A surface that mixes charged and nonpolar side chains asks a binder to cover the nonpolar groups without leaving buried charges unpaired. The site examined here, on a lipid/polyisoprenoid-binding YceI-like domain-containing protein from Streptomyces, posed this problem: its strands and neighbouring helix carried many arginines, interspersed with acidic and hydrophobic residues.

Target sequence: MTTVTLPTVPPPPESHTGTRRLPLPGDYPVAPGRSLVELTCWYGPLPTLRRRIALTGASLTVPDSSEHPLFRFEFDDPRLSARLTSERVEPLTGGRRLMLTGDLDIDGTAFPVLLRLRVVEHADDRLLVVGTARLPYRPLRRATGFRAGRPATRLRLLVAAEFA

Starting design, a helical minibinder of 88 residues: NEEEAKEEGKIELKVLKKYYKLIKKQYKKIKKKFGKTKKFKKNKDIFKGFMKDFKKIIKKIPLEEINENYDELLEALDFIYEFVLDMQ

Structure prediction before any mutation:
Amino acid sequence: MTTVTLPTVPPPPESHTGTRRLPLPGDYPVAPGRSLVELTCWYGPLPTLRRRIALTGASLTVPDSSEHPLFRFEFDDPRLSARLTSERVEPLTGGRRLMLTGDLDIDGTAFPVLLRLRVVEHADDRLLVVGTARLPYRPLRRATGFRAGRPATRLRLLVAAEFA
Amino acid sequence: NEEEAKEEGKIELKVLKKYYKLIKKQYKKIKKKFGKTKKFKKNKDIFKGFMKDFKKIIKKIPLEEINENYDELLEALDFIYEFVLDMQ
Repeated sequence: MTTVTLPTVPPPPESHTGTRRLPLPGDYPVAPGRSLVELTCWYGPLPTLRRRIALTGASLTVPDSSEHPLFRFEFDDPRLSARLTSERVEPLTGGRRLMLTGDLDIDGTAFPVLLRLRVVEHADDRLLVVGTARLPYRPLRRATGFRAGRPATRLRLLVAAEFA
Repeated sequence: NEEEAKEEGKIELKVLKKYYKLIKKQYKKIKKKFGKTKKFKKNKDIFKGFMKDFKKIIKKIPLEEINENYDELLEALDFIYEFVLDMQ
């Protein structure tokens, strides 16, 4: 066996979406068992509830253009239907963190939402993320009668999901 | 670090401003339907005071400090949103 020199290949041109740690263009649903969603409630500084929620649907669409990728998350609580849809996906410097801004649709009303994601693993055909979002507890309670079952002033959603 | 905090703050500020605009839209809808009621008239100036105060606060906070205040700013907007719904 002789000495082997690895070839140097220049990287391909990058997309202008501003999101480097995404899979190739395509659709990437979250399969059953490939997500974890946890709701946490606080009353002031005091955590009052921590509850697992089944993610009834989620997907990532990576366009073949300069448009922003589209993340969708769906929850189904017997008293409440909610859907989180991203409008913009903005990577922070360093590329490991993504700020998703978009809408949380609760019973026909769209509230602005920010989902803060960290990319745990990135490949051409899959994306593993963890992140958090603040849910609008007061408007949610007011509009739908939703109650956390405990005193609360804010809600936070923890999400871990594999898009593949 | 301060540069990452500025990046986050810019994005967070956009979300806060979008929520502020949503509250303004709700106010206009409620004013159209309930603007002549005693309840609405009683609370109109209080609501406008909250909106003006929030706008002043957001202008004073540097971008790199938005991130550490984000949850509290959202709670203020949540309160104002609930207040406007109570005016109907």

Helix 1 of the binder lay across the target's strands, while helix 3 ran past target residues Arg134 to Arg142. All structures and outcomes below came from computational prediction, and none was measured at the bench. Each variant was made from, and compared with, the best design then available, termed the parent sequence.

## Variant 1: K18H/E82Q

In helix 1, binder Lys18 formed salt bridges with target Glu87 and Asp103 and rested against Pro112. In helix 3, Glu82 paired with target Arg138 and Arg141. With histidine and glutamine in their places, the variant underperformed severely in silico and was discarded. It could not be placed reliably on the target. Removing complementary charges from both helices was a plausible cause, although the two effects could not be separated.

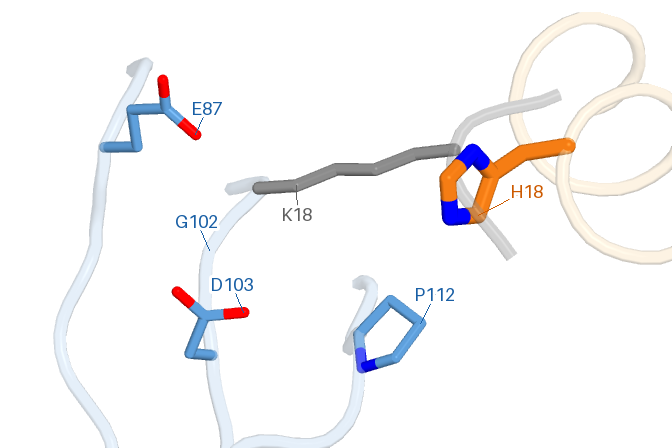
The K18H replacement, with the old side chain in gray, the new one in orange, and target Glu87, Asp103 and Pro112 in blue. Each close-up shows one of several predicted models, with close polar atoms joined by dashes; the text goes by what most predictions agree on, which may be fewer bonds.

## Variant 2: E4W/E12G

Both replacements removed acids from helix 1, where Glu4 had paired with target Arg97 and Glu12 with target Arg116. The variant was expected to be a much weaker binder, so the parent sequence stood. Trp4 only grazed target Leu92 and Thr93, and Gly12 scarcely reached target Leu114. Contacts gained elsewhere, including a hydrogen bond from binder Asn67 to target Arg116, apparently did not repay the lost salt bridges. Glycine may also have destabilized the helix.

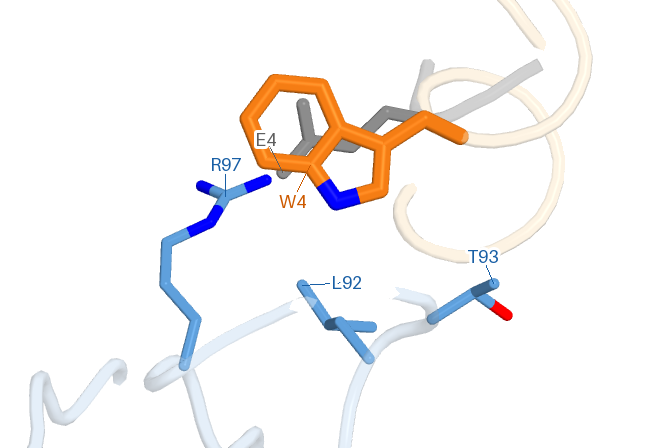
The E4W replacement beside target Leu92, Thr93 and Arg97.

## Variant 3: E8L/Y19M

Glu8 of helix 1 lay against target Leu92 and Met99 and paired with Arg97. Further along that helix, Tyr19 lightly brushed target Pro112, Pro136 and Pro139. In silico, the variant underperformed by a wide margin and was set aside. No dependable binding geometry emerged, leaving the contacts uninformative. Since leucine should suit the nonpolar neighbours of position 8, loss of the aromatic ring was a reasonable, though unproven, suspect.

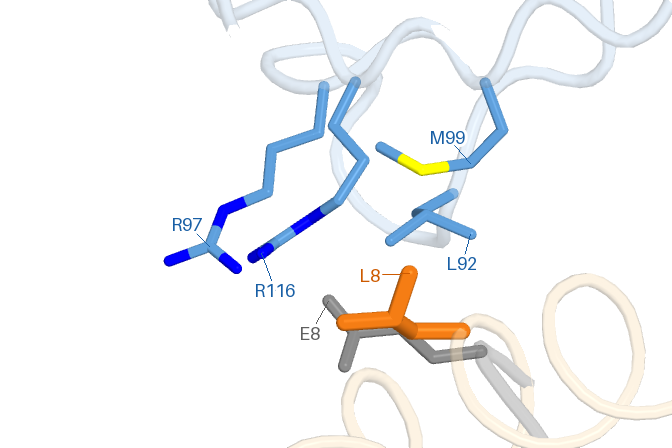
The E8L replacement with target Leu92, Arg97, Met99 and Arg116.

## Variant 4: E4D/D86Y

At opposite ends of the binder chain, Glu4 formed a salt bridge with target Arg97 and Asp86 with target Arg142. Shortening the first and making the second aromatic left predicted binding about the same, and neither replacement was kept. Neither new residue held a persistent contact with the target, which suggested that these peripheral salt bridges contributed little.

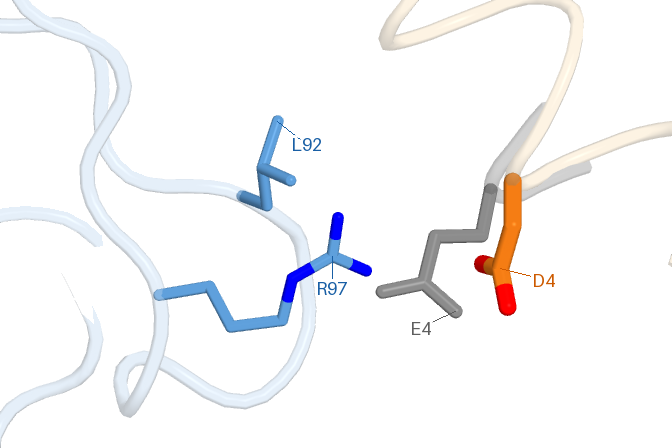
The E4D replacement near target Leu92 and Arg97.

## Variant 5: E75S/Y81I

In helix 3, Glu75 made only glancing contact with target Arg134, Thr153 and Arg154, whereas Tyr81 leaned on target Phe111 and Pro139. The variant performed on a par with the parent sequence, which was retained. Ser75 hydrogen-bonded to target Arg134, and Ile81 still reached Pro139 but no longer Phe111. A small gain may have offset a small loss, or both replacements may have been nearly neutral.

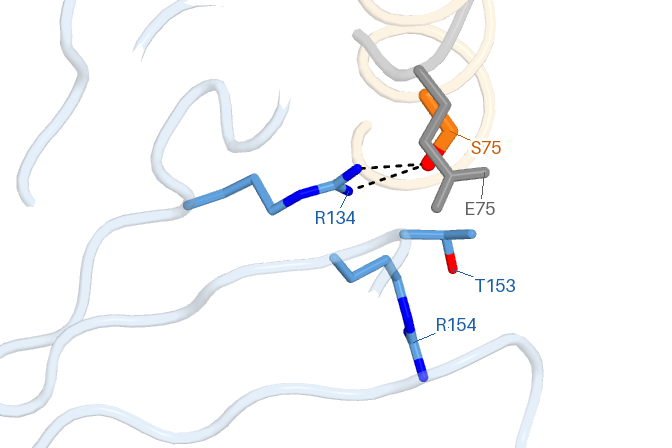
The E75S replacement with target Arg134, Thr153 and Arg154.

## Variant 6: L22W/Y81V

Leu22 of helix 1 and Tyr81 of helix 3 converged on target Phe111, with the tyrosine also touching Pro139. Enlarging one and shrinking the other gave what was expected to be a far weaker binder, and it was rejected. Its position on the target was uncertain. Because isoleucine had been tolerated at position 81, crowding by tryptophan seemed a likely cause, although valine, smaller still and a poor helix former, may have contributed.

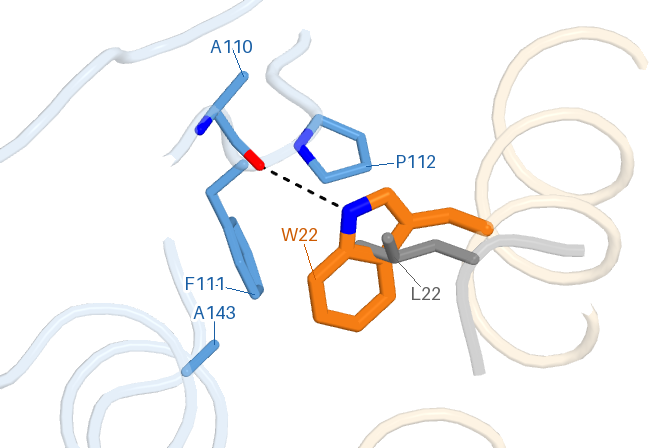
The L22W replacement beside target Ala110, Phe111, Pro112 and Ala143.

## Variant 7: E7F/L85M

Glu7 of helix 1 sat against the target loop at Leu92 and Thr93, hydrogen-bonding to the threonine's backbone and side chain. Leu85 of helix 3 touched target Arg142. This variant outperformed the starting design in silico and became the parent sequence. Phe7 lay against target Glu90 and Leu92, Met85 preserved the Arg142 contact, and binder Tyr19 settled onto target Pro112. Covering nonpolar surface with a ring may have been worth more than hydrogen bonds that water could also supply, but neither replacement was tested alone.

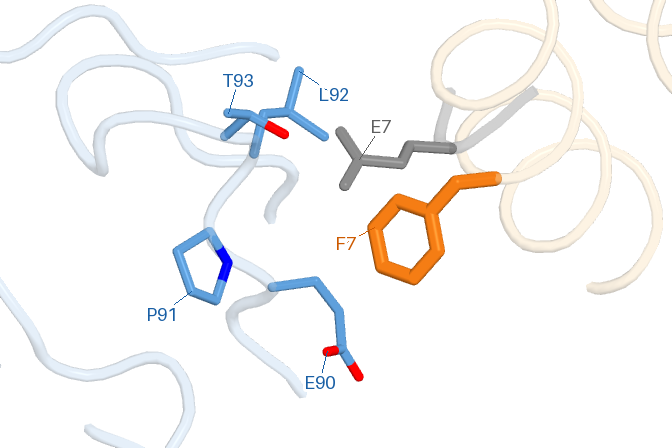
The E7F replacement with target Glu90, Pro91, Leu92 and Thr93.

## Variant 8: Y19L/D71M

Tyr19 of helix 1 now rested on target Phe111 and Pro112. Asp71 of helix 3 formed salt bridges with target Arg134 and Arg156, plus a backbone hydrogen bond to Arg134. Exchanging them for leucine and methionine caused the variant to underperform heavily in silico, and it was dropped. No credible complex was obtained. Loss of the aromatic packing, of an acid facing arginines, or of both could have been responsible.

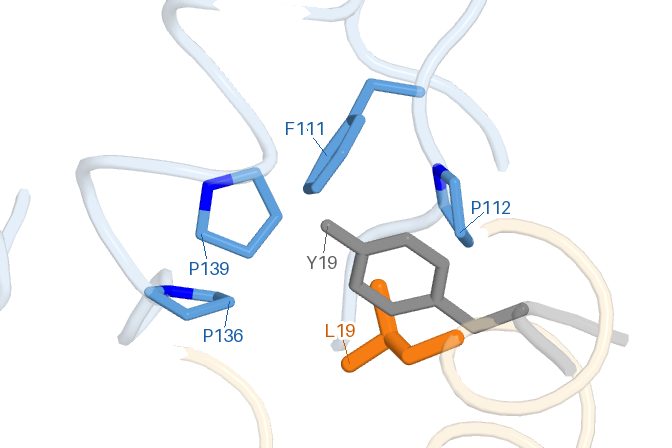
The Y19L replacement among target Phe111, Pro112, Pro136 and Pro139.

## Variant 9: K14R/E82D

Both replacements preserved charge. Lys14 of helix 1 stood near the similarly charged target Arg88, while Glu82 of helix 3 lay against target Arg138 in a salt bridge. The variant was expected to be a stronger binder, and both replacements were carried forward.

Arg14 remained near Arg88 but now paired with target Glu90 and hydrogen-bonded to Thr101. Asp82 formed salt bridges with target Arg138, Arg141 and Arg142, with a backbone hydrogen bond to the last. Binder Asp78 gained a hydrogen bond to the backbone of target Tyr137, although binder Glu75 lost a salt bridge to Arg134. The broader guanidinium group, the shorter acid, or both probably placed the existing charges more favorably.

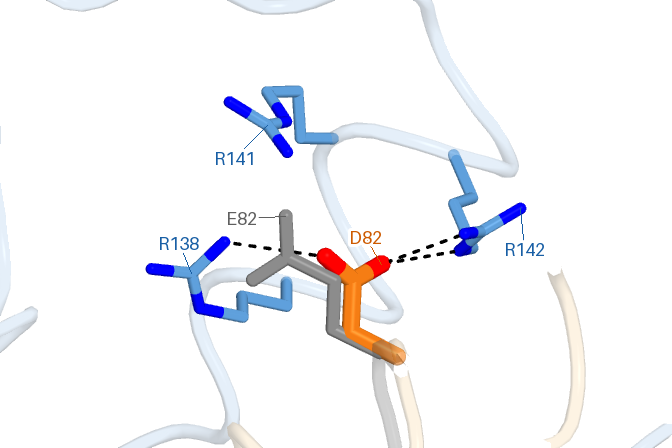
The E82D replacement with target Arg138, Arg141 and Arg142.

## Variant 10: E8I/F50K

Glu8 of helix 1 touched target Leu92 and Met99 and paired with Arg97 and Arg116, whereas Phe50 of helix 2 had no lasting target contact. In silico the variant outperformed the parent sequence and took its place. Ile8 kept the nonpolar contacts without the salt bridges, and Lys50 stayed out of the interface. Binder Phe7 renewed its contact with target Glu90, binder Phe79 met target Arg138, and binder Glu72 lost its pairing with target Arg154. Isoleucine plausibly matched Leu92 and Met99 better than an acid did, though an indirect effect of Lys50 could not be excluded.

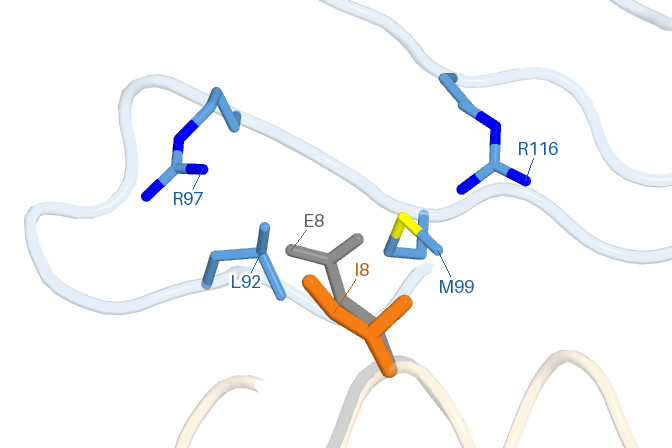
The E8I replacement beside target Leu92, Arg97, Met99 and Arg116.

## Variant 11: E4Q/L74K

Glu4 of helix 1 paired with target Arg97, and Leu74 of helix 3 lay along target Arg134. A much weaker binder was expected from these replacements, and neither was adopted. The prediction did not settle on a trustworthy arrangement. Since the Arg97 salt bridge had seemed dispensable in variant 4, the likelier cause was the exchange of leucine for a positive charge next to Arg134.

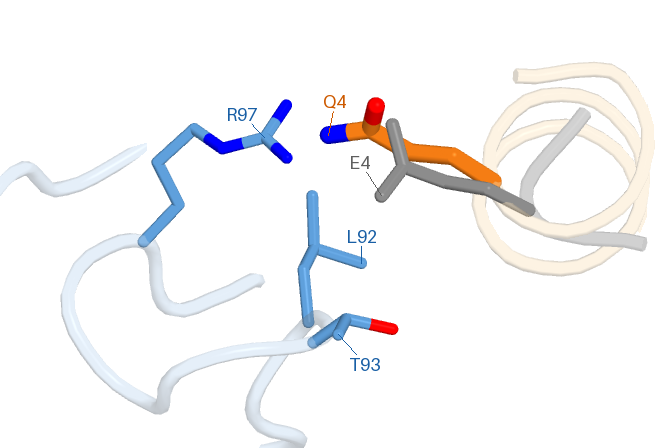
The E4Q replacement, with the variant laid onto the parent sequence's pose, near target Leu92, Thr93 and Arg97.

## Variant 12: E4D/E12K

Within helix 1, this variant shortened Glu4, the partner of target Arg97, and reversed the charge of Glu12, the partner of target Arg116. It greatly underperformed in silico, leaving the parent sequence in place. No new contacts could be assigned with confidence. Aspartate had already been tolerated at position 4, so repulsion between Lys12 and Arg116 offered the simpler explanation.

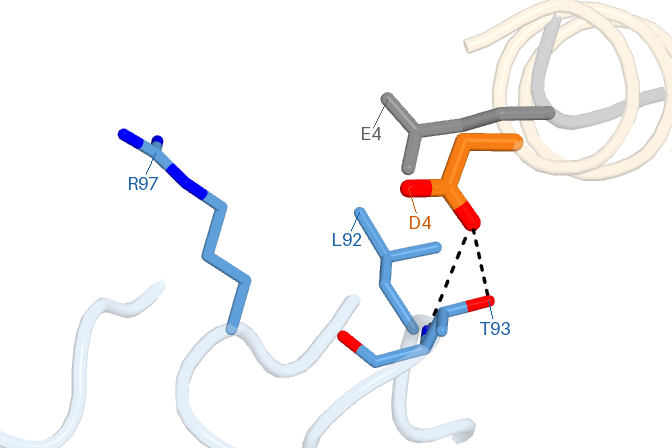
The E4D replacement with target Leu92, Thr93 and Arg97.

## Variant 13: E75Y/F79K

On helix 3, Glu75 touched target Thr153 and paired with Arg154, while Phe79 rested against target Arg138. Predicted binding was essentially unchanged, and the variant was not pursued. Tyr75 retained the Thr153 contact without the salt bridge, and Lys79 only skimmed Arg138. Neither original side chain therefore appeared essential.

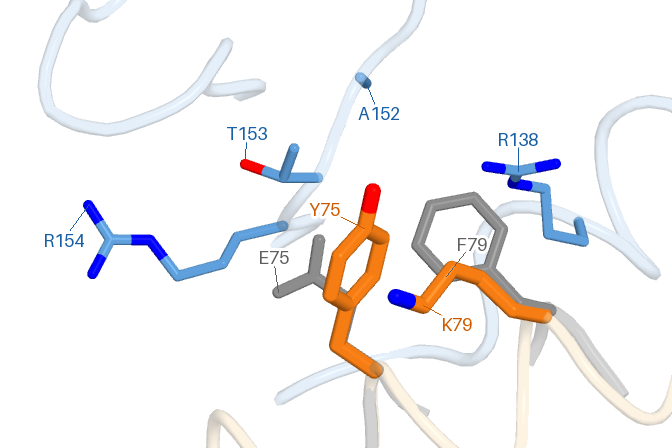
The E75Y/F79K replacements with target Arg138, Ala152, Thr153 and Arg154.

## Variant 14: E4D/F7V

Near the start of helix 1, Glu4 paired with target Arg97 and Phe7 covered target Glu90 and Leu92. With smaller residues at both positions, the variant roughly matched the parent sequence in silico and did not displace it. Val7 hardly reached Leu92, but Asp4 kept the salt bridge and nestled against target Thr93, hydrogen-bonding to its side chain and backbone. These polar contacts may have compensated for the missing ring.

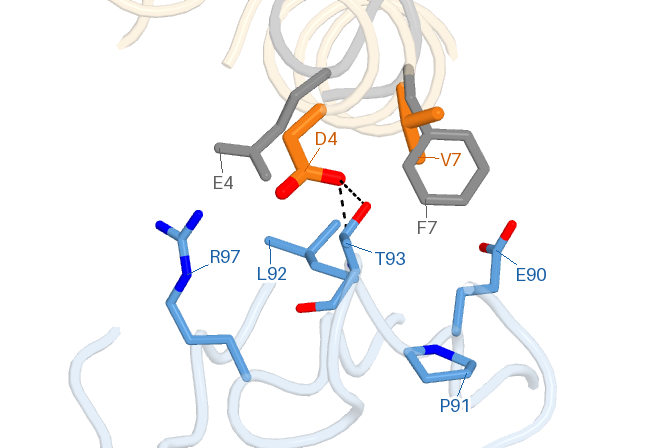
The E4D/F7V replacements beside target Glu90, Leu92, Thr93 and Arg97.

## Variant 15: E72R/L74M

In helix 3, Glu72 lay at the limit of contact with target Arg154, and Leu74 pressed against target Arg134. The computed outcome was about level with that of the parent sequence, which was kept. Arg72 made no consistent target contact, whereas Met74 maintained the packing on Arg134. Position 72 was probably too peripheral for its charge to matter, and methionine seemed an adequate substitute for leucine.

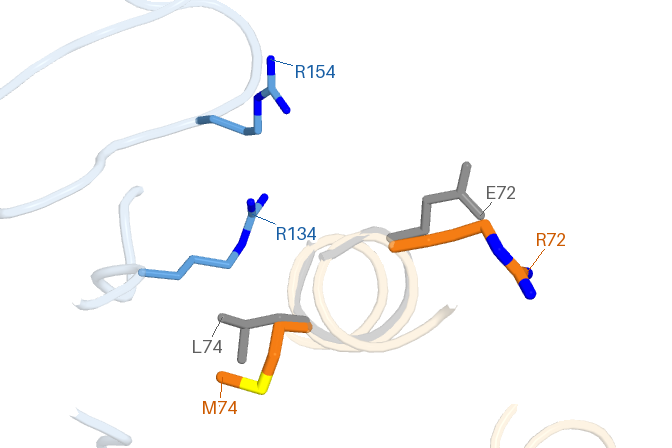
The E72R/L74M replacements with target Arg134 and Arg154.

## The resulting design and the preferences of the site

The best design was variant 10, carrying E7F/E8I/K14R/F50K/E82D/L85M. Its interface was predicted with confidence, and it was expected to be a much stronger binder than the starting design.

Final sequence: NEEEAKFIGKIELRVLKKYYKLIKKQYKKIKKKFGKTKKFKKNKDIFKGKMKDFKKIIKKIPLEEINENYDELLEALDFIYDFVMDMQ

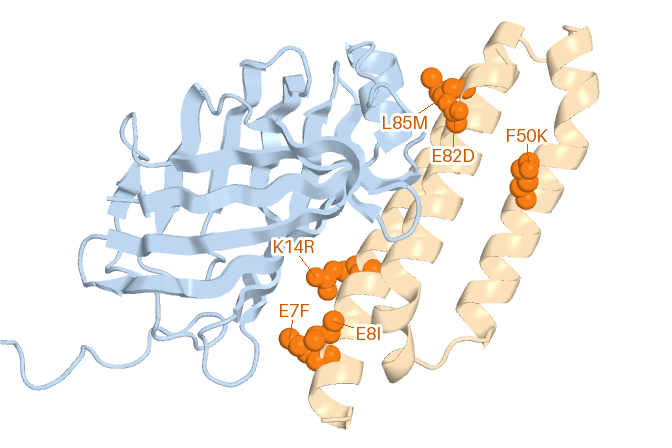
The final complex, with the target in pale blue, the binder in pale orange, and side chains differing from the start as orange spheres.

Because replacements always came in pairs, preferences at single positions remained inferences. On helix 1, the predictions favored nonpolar residues at positions 7, 8 and 11 over the patch around target Leu92 and Met99, and tyrosine at 19 and leucine at 22 beside target Phe111. Between them they favored complementary charges: an acid at 12 for target Arg116, arginine at 14 for Glu90, and lysine at 18 for Glu87 and Asp103.

On helix 3, they favored aspartates at 78 and 82 facing target Tyr137 to Arg142, with nonpolar side chains at 74, 81 and 85 against target Arg134, Pro139 and Arg142, respectively. Binder positions 4, 72, 75, 79 and 86 each tolerated some change. The predictions argued against lysine at 12 or 74, glycine at 12, a bulky ring at 22, removal of the ring at 19, and neutralization of the charges at 18, 71 or 82.